# Side-chain replacements in an antibody Fv against a DUF2175 protein

The target is a DUF2175 domain-containing protein from Sulfolobales.

Target sequence: MSRPQTKWNCGLCGKPIYWDELFTFMSNKAVVHYTCFKEKASSTSKVDKDVMKVILDSLEDELNKIVVYKQRLSKVNDEEIKKVLDQTEKDAEKNAALFTRLVEKMSNVLG

Starting Fv, numbered sequentially along each chain: VH: QVQLQESGPGLVAPSQSLSITCTVSGFSLDFYAINWVRQPPGKGLEWLGMIHVDSSTQYNSALKSRLSISKDNSKSQVFLKMNSLHTDDTARYYCARFDYNTMGYWGQGTTLTVSS VL: DIVLTQSPASLSASVGETVTITCRASGNIYDALAWYQQKQGKSPQLLVYYADNLADGVPSRFSGSGSGTQYSLKINSLQPEDFGSYYCQHAYSDEPTFGGGTKLEIK

Folding the sequences together gives this model.
Amino acid sequence: MSRPQTKWNCGLCGKPIYWDELFTFMSNKAVVHYTCFKEKASSTSKVDKDVMKVILDSLEDELNKIVVYKQRLSKVNDEEIKKVLDQTEKDAEKNAALFTRLVEKMSNVLG
Amino acid sequence: QVQLQESGPGLVAPSQSLSITCTVSGFSLDFYAINWVRQPPGKGLEWLGMIHVDSSTQYNSALKSRLSISKDNSKSQVFLKMNSLHTDDTARYYCARFDYNTMGYWGQGTTLTVSS
Amino acid sequence: DIVLTQSPASLSASVGETVTITCRASGNIYDALAWYQQKQGKSPQLLVYYADNLADGVPSRFSGSGSGTQYSLKINSLQPEDFGSYYCQHAYSDEPTFGGGTKLEIK
């Protein structure tokens, strides 16, 4: 079985993005592997390495939460529980976007 | 300042091999993939291939059997090799930096003429 | 795979006119479309990426638009330096491909 591929190629490395990978959406509409984003952000950081690590770790946490909440949503039929999980998943998406923008501001990842 | 510069042999006989070097400056091949594109005289642009940051390669499927792309990050150089040249391979050859699935910076190109 | 059909193949226009060049994709490319300008004897230069983002240093009279399978490059108030060839390019699939080009000539 081939790995399930998304419709996107990574804007940083040019390789396909697969659903089993973490990825984020940059402000210029590019979709990028989290690993590619992290590497470039770290190497082009405008702030101390430890500060950038805090931001990147927080982004990674939100990206992992999206995966986890989507898995939990698939296991539940109760509408009230689904509503809360769906909102929590959407909040994680919003948080991931905020941290992605913060990394863009505090590094030269946009180039 | 981001710059790319191609250098190649200029004139090559049919059935021989092409070797073109792209030398880059103002950025690191550790973080940027490089595309190769060619343009026959009076015609449009044709993508040839790309070398990714991790040195893996991707080629135009119609030309894959004849192409090889490699790099040396320490020398800031990317290499295009093409075997079994035909007169139809006459073109201007460009290297270009990959930027968000586009080609943001281009070299000036080097002309290859394949003639007996 | 994805084929780009660029139209028109050639276009004559006067300085000061507004022109639109189109690029149609054979399938959805999700805004992964770029536009390049190539003046005669020069290398291509990126004008627009991801359908509507102007590259650094590109005059605001250039604009990109579109989504799905239909994309356009608009040039307002043509200047003498805008004459040349224009190419679209997608990067949605494994192989980036270019449209056939549009030659913009002075009338």

All structures and binding changes described here are computed predictions, not experimental observations.

## Trial 1: VH Phe98 to Met

Replacing VH Phe98 in CDR-H3 with Met sharply decreases predicted affinity. The phenyl ring lies against the target loop from Gly11 to Gly14, whereas the Met variant cannot be placed reliably. Glycines leave backbone exposed, and a flat ring probably covers it better than a flexible chain. Phe98 stays.

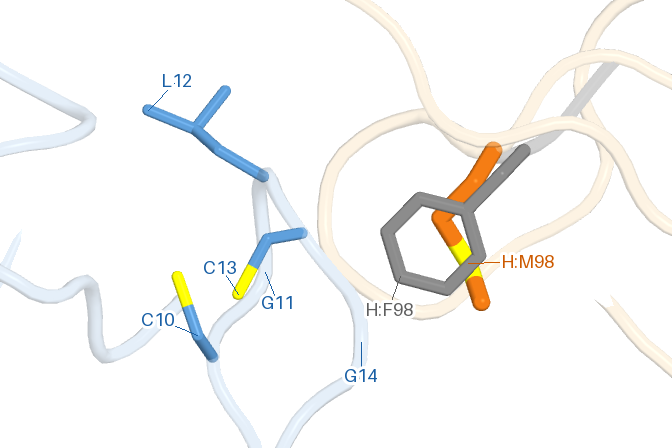
VH Phe98 to Met beside target Cys10 to Gly14, with the old side chain gray, the new one orange and target residues blue. Throughout, dashed lines are the polar contacts of just the one model drawn; only those that persist from model to model count as bonds in the text.

## Trial 2: VH Tyr32 to Trp and Asn101 to Leu

With Trp for VH Tyr32 in CDR-H1 and Leu for VH Asn101 in CDR-H3, predicted affinity decreases greatly. Tyr32 hydrogen-bonds to target Lys40, and Asn101 to the backbone of target Asn9. Leucine's side chain cannot make such a bond, but the variant's position is uncertain and either replacement could be responsible. Neither is kept.

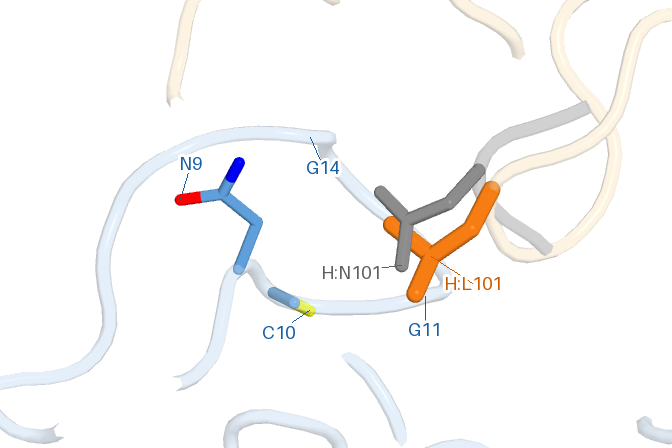
VH Asn101 to Leu, overlaid on the earlier design's pose, near target Asn9, Cys10, Gly11 and Gly14.

## Trial 3: VH Tyr100 to Phe

Changing VH Tyr100 in CDR-H3 to Phe increases predicted affinity. The hydroxyl's bonds to the backbone of target Val109 and Leu110 disappear. The ring still touches target Gly11, Met26 and Leu110, now adds Leu12, and the main-chain hydrogen bond to Gly11 survives. This greasy patch seems to suit a wholly nonpolar ring. The variant becomes the working design.

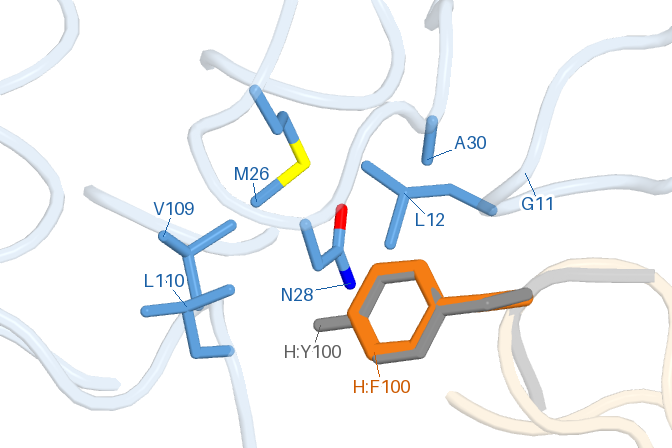
VH Tyr100 to Phe among target Gly11, Leu12, Met26, Val109 and Leu110.

## Trial 4: VH Phe98 to Tyr

Predicted affinity holds steady when VH Phe98 becomes Tyr. The ring remains against target Gly11, Leu12 and Gly14, trading contact with Cys13 for a hydrogen bond to the Cys10 backbone. Elsewhere, VH Phe31 reaches target Lys40, while VL Tyr49 and Asn53 lose target Asn28. Tyr's success where Met failed supports a preference for an aromatic ring, but Phe98 is retained.

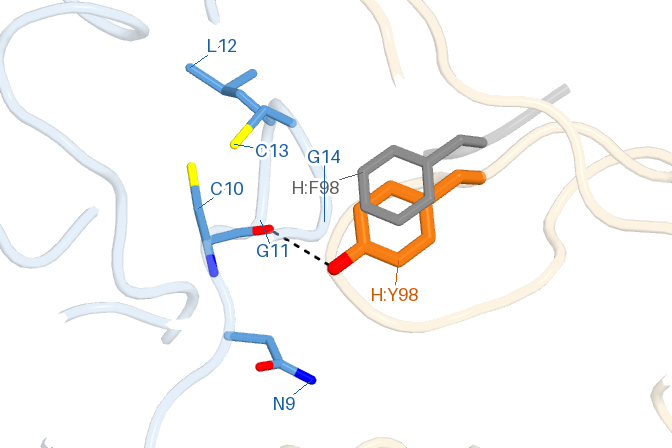
VH Phe98 to Tyr alongside target Asn9 to Gly14.

## Trial 5: VH His52 to Phe, VL Tyr30 to Gly and Ser93 to Trp

Combining VH His52 to Phe in CDR-H2, VL Tyr30 to Gly in CDR-L1 and VL Ser93 to Trp in CDR-L3 leaves predicted affinity about the same. Phe52 covers target Gly14 and Lys15 as His did. Gly30 gives up contact with target Lys7, which Trp93 picks up. Position 93 loses its backbone bond to target Asn9, while VL Tyr92 gains contacts with target Trp8 and the Asn9 backbone. Gains and losses may cancel, and the set is not adopted.

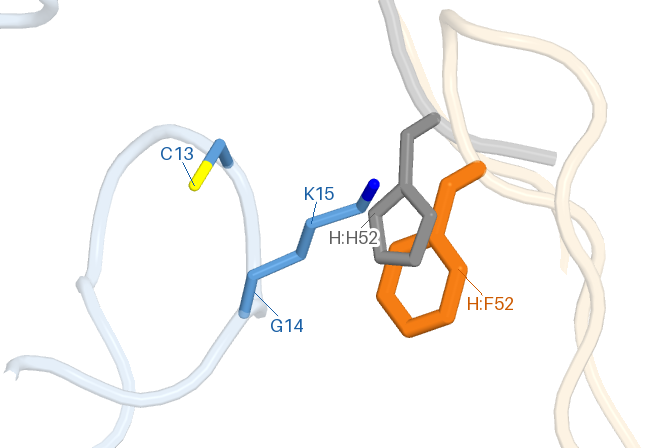
VH His52 to Phe near target Cys13, Gly14 and Lys15.

## Trial 6: VH Phe98 to Ser and Asn101 to Gln

A large decrease in predicted affinity follows the paired replacement of VH Phe98 with Ser and VH Asn101 with Gln. No dependable binding arrangement emerges. Ser lacks the ring that covers target Gly11 to Gly14, and the longer Gln may misplace the amide that bonds to target Asn9. Their effects cannot be separated, and both are dropped.

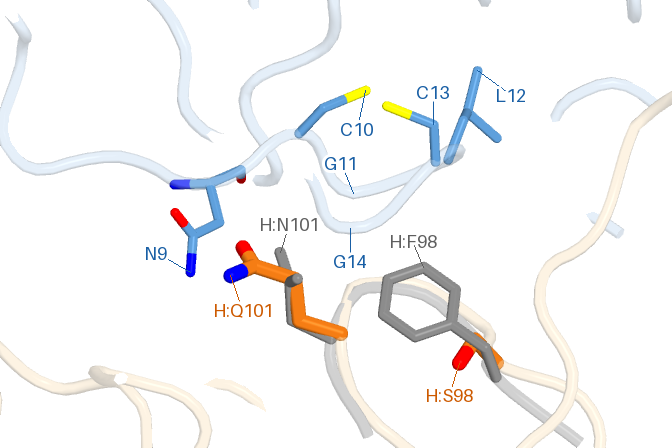
VH Phe98 to Ser and Asn101 to Gln beside target Asn9 to Gly14.

## Trial 7: VH Phe31 to Lys and VL Tyr92 to Ile

Together, VH Phe31 to Lys in CDR-H1 and VL Tyr92 to Ile in CDR-L3 increase predicted affinity. Phe31 touched target Ser43, whereas Lys31 has no lasting partner. Ile92 gives up Tyr's contact with target Lys7 but keeps the backbone bond to Asn9. Neighboring VL Ser93 now hydrogen-bonds to the Lys7 backbone, suggesting that CDR-L3 settles more favorably. Both replacements enter the working design, sharing the credit.

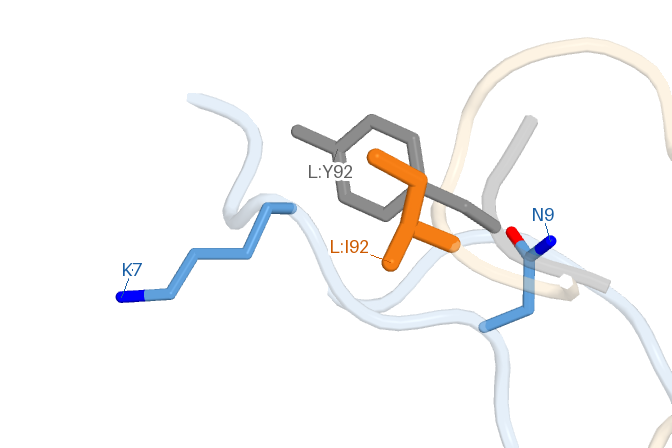
VL Tyr92 to Ile near target Lys7 and Asn9.

## Trial 8: VH Asp54 to Glu and Ser56 to Asn, VL Tyr30 to Ser

When VH Asp54 becomes Glu and VH Ser56 becomes Asn in CDR-H2, and VL Tyr30 becomes Ser, predicted affinity decreases. Glu54 preserves the salt bridge to target Lys15 and also rests against it, while Asn56 loses Ser's faint contact there. Ser30 exchanges ring contact with target Lys7 for a hydrogen bond. An exposed bond may be worth less than covering lysine's hydrocarbon stem, though no replacement is isolated. All are discarded.

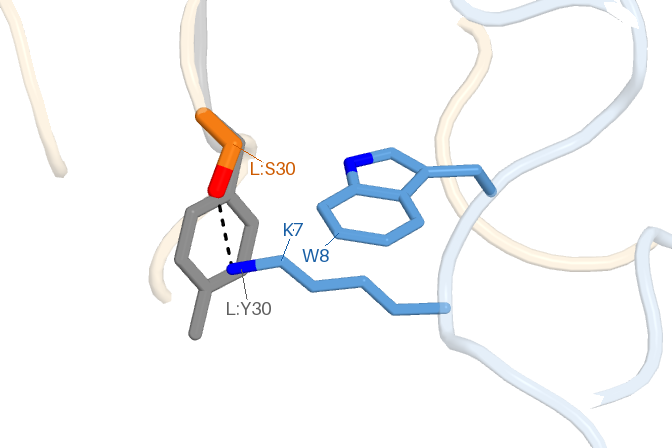
VL Tyr30 to Ser near target Lys7 and Trp8.

## Trial 9: VL Ile92 to Trp

Trp in place of VL Ile92 decreases predicted affinity steeply. Ile92 makes a backbone hydrogen bond to target Asn9, but with Trp the complex is too uncertain to assign contacts. Since Tyr was accommodated here, the difficulty may be the broader indole rather than aromatic character. Ile92 remains.

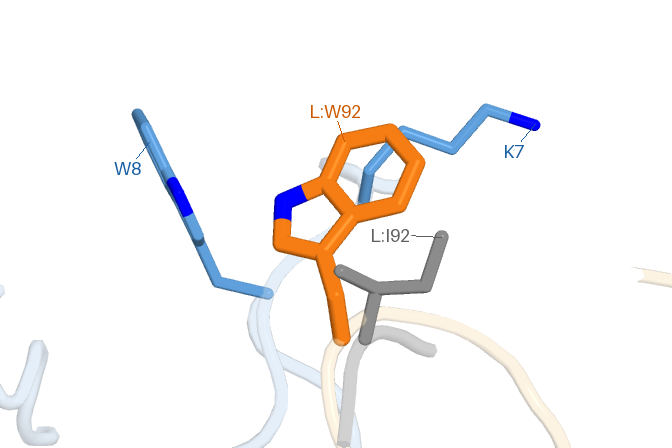
VL Ile92 to Trp near target Lys7 and Trp8.

## Trial 10: VH Tyr32 to Asp

Replacing VH Tyr32 with Asp increases predicted affinity. By this stage Tyr32 no longer bonds to target Lys40, and Asp32 makes no persistent contact either, so direct contacts do not explain the gain. Longer-range attraction to the target's lysines is one possibility. Asp32 joins the working design.

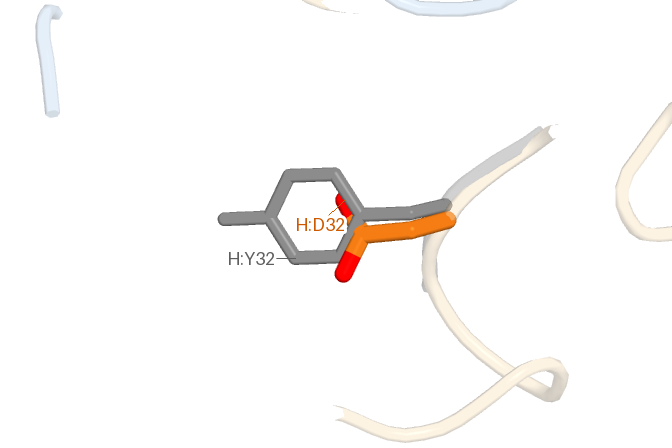
VH Tyr32 to Asp, with no target residue near enough to be drawn.

## Trial 11: VH His52 to Phe, Val53 to Tyr and Asp99 to Phe

Predicted affinity increases with VH His52 to Phe and Val53 to Tyr in CDR-H2, plus VH Asp99 to Phe in CDR-H3. Phe52 still covers target Gly14 and Lys15, although His's bond to the Cys13 backbone is lost. Tyr53 reaches target Cys13 and Lys15, which Val did not. Position 99 stays clear of the target before and after. The added aromatic surface at 53 is a plausible contributor but is not tested alone. All three are carried forward.

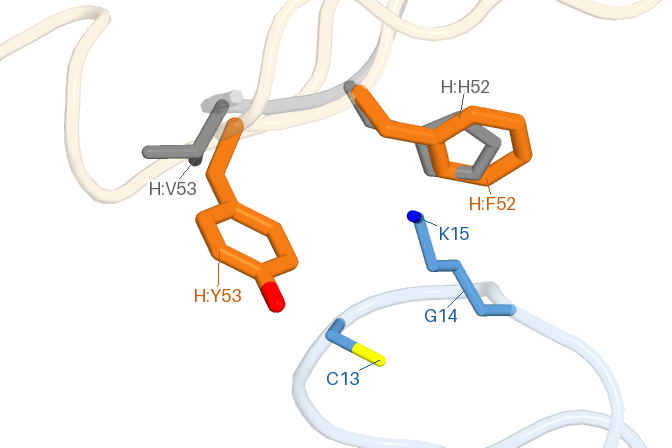
VH His52 to Phe and Val53 to Tyr around target Cys13, Gly14 and Lys15.

## Trial 12: VH Gln58 to Asn and VL Asp31 to Phe

Changing VH Gln58 in CDR-H2 to Asn and VL Asp31 in CDR-L1 to Phe makes little difference to predicted affinity. Neither residue at 58 engages the target. Phe31 lies against target Lys29 without Asp's salt bridge, and VL Ser93 loses its main-chain bond to target Lys7. Nonpolar contact may partly substitute for the charge pair. The working design is unchanged.

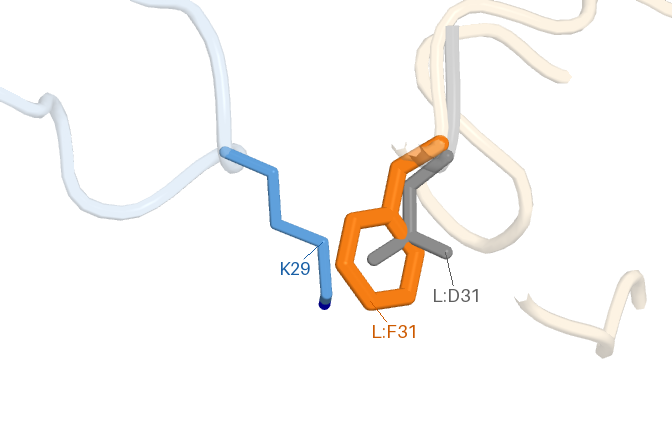
VL Asp31 to Phe beside target Lys29.

## Trial 13: VH Phe52 to Tyr and Phe100 to Leu, VL Tyr50 to Asp

The combination of VH Phe52 to Tyr, VH Phe100 to Leu and VL Tyr50 to Asp in CDR-L2 greatly decreases predicted affinity. The Fv's placement becomes unreliable. Phe52 had covered target Gly14 and Lys15, Phe100 the patch around target Met26, and Tyr50 target Lys29 and Ala30. Losing the rings at 100 and 50 probably removes important surface, although the cause cannot be assigned. None is retained.

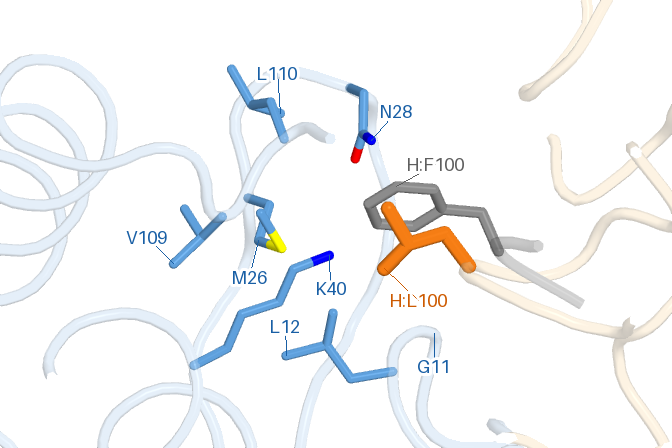
VH Phe100 to Leu, overlaid on the earlier design's pose, near target Gly11, Leu12, Met26 and Leu110.

## Trial 14: VL Tyr50 to Arg, Asn53 to Leu and Ile92 to Pro

With VL Tyr50 to Arg and Asn53 to Leu in CDR-L2, and VL Ile92 to Pro, predicted affinity decreases markedly. Tyr50 rested on target Lys29 and Ala30, whereas Arg only grazes Asn28 and Lys29, whose charge may repel it. Leu53 touches target Asn28 but cannot reproduce Asn's hydrogen bond to its backbone. Pro92 makes a backbone bond to target Asn9, where Ile had only a light contact by now. VH Asn101, VL Asp31 and VL Ser93 also lose contacts, suggesting a wider disturbance. The set is rejected.

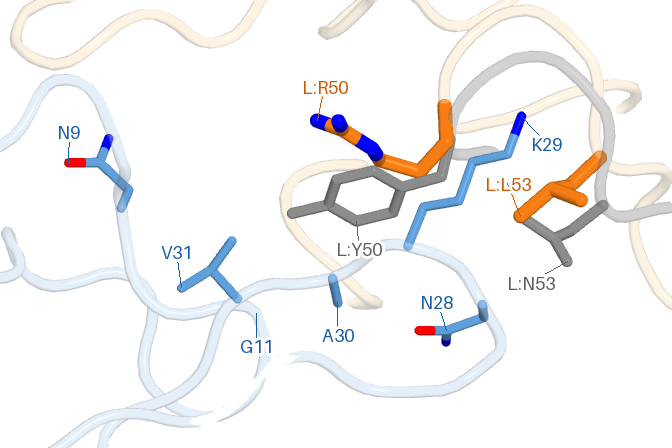
VL Tyr50 to Arg and Asn53 to Leu near target Asn28 to Val31.

## Trial 15: VL Ala32 to Leu

Enlarging VL Ala32 in CDR-L1 to Leu leaves predicted affinity essentially level. Leu brushes target Lys7 and Trp8, which Ala does not reach. However, VH Asn101 loses its bond to the target Cys10 backbone, and VL Asp31 lies less closely against target Lys29. These losses may offset the marginal gain, and Ala32 stays.

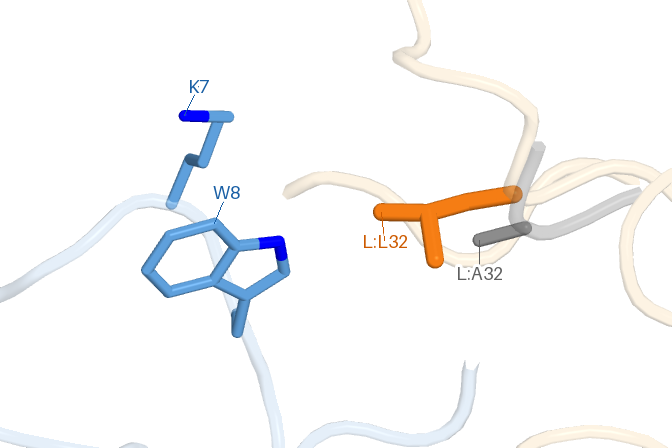
VL Ala32 to Leu near target Lys7 and Trp8.

## Trial 16: VL Ser93 to Gln

Predicted affinity is much the same after VL Ser93 becomes Gln. Both residues touch target Lys7 and share a main-chain hydrogen bond with it, an interaction that needs no particular side chain. The backbone bond to target Asn9 is lost, as is VH Tyr53's contact with target Lys15, apparently at little cost. Ser93 is kept.

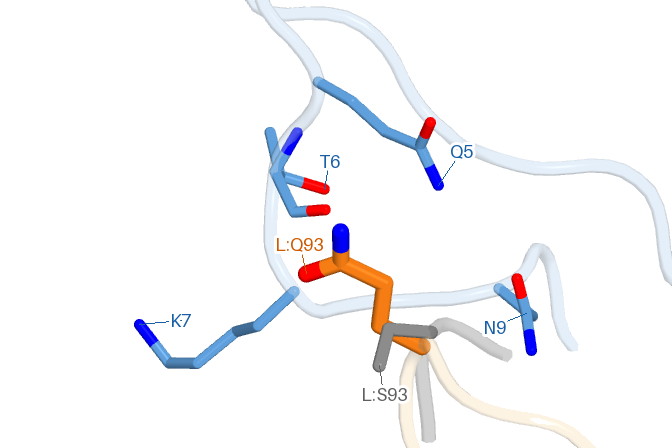
VL Ser93 to Gln near target Gln5, Thr6, Lys7 and Asn9.

## The resulting design

The best design is the one from trial 11, with a confidently modelled interface and much higher predicted affinity than the start. It carries VH Lys31, Asp32, Phe52, Tyr53, Phe99 and Phe100, and VL Ile92.

Final sequence: VH: QVQLQESGPGLVAPSQSLSITCTVSGFSLDKDAINWVRQPPGKGLEWLGMIFYDSSTQYNSALKSRLSISKDNSKSQVFLKMNSLHTDDTARYYCARFFFNTMGYWGQGTTLTVSS VL: DIVLTQSPASLSASVGETVTITCRASGNIYDALAWYQQKQGKSPQLLVYYADNLADGVPSRFSGSGSGTQYSLKINSLQPEDFGSYYCQHAISDEPTFGGGTKLEIK

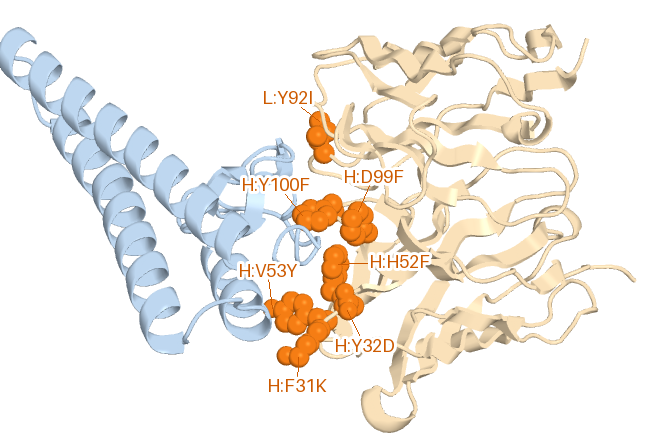
The final complex, with the target pale blue, the binder pale orange and side chains that differ from the start as orange spheres.

## What this target wants from a binder

The predictions favor aromatic coverage of the target loop from Gly11 to Lys15. VH 98 suits Phe or Tyr, and VH 100 prefers Phe to Tyr against target Leu12, Met26 and Leu110. VH Phe52 and Tyr53 extend this coverage, with support only from a combined trial.

Around that center, the favored design pairs VH Asp54 with target Lys15 and VL Asp31 and Asp52 with target Lys29, although the VL Asp31 salt bridge appears dispensable. VL Tyr30 and Tyr50 rest against target Lys7 and Lys29, respectively. Short polar residues at VH Asn101, VL Asn53 and VL Ser93 make hydrogen bonds around target Lys7, Asn9, Cys10 and Asn28. Away from direct contact, VH 32 favors Asp over Tyr.

The clearest replacements to avoid are Met at VH 98 and Trp at VL 92. Every combination that replaces VH Asn101 or VL Tyr50 also greatly decreases predicted affinity, so both are best preserved, though neither is tested alone.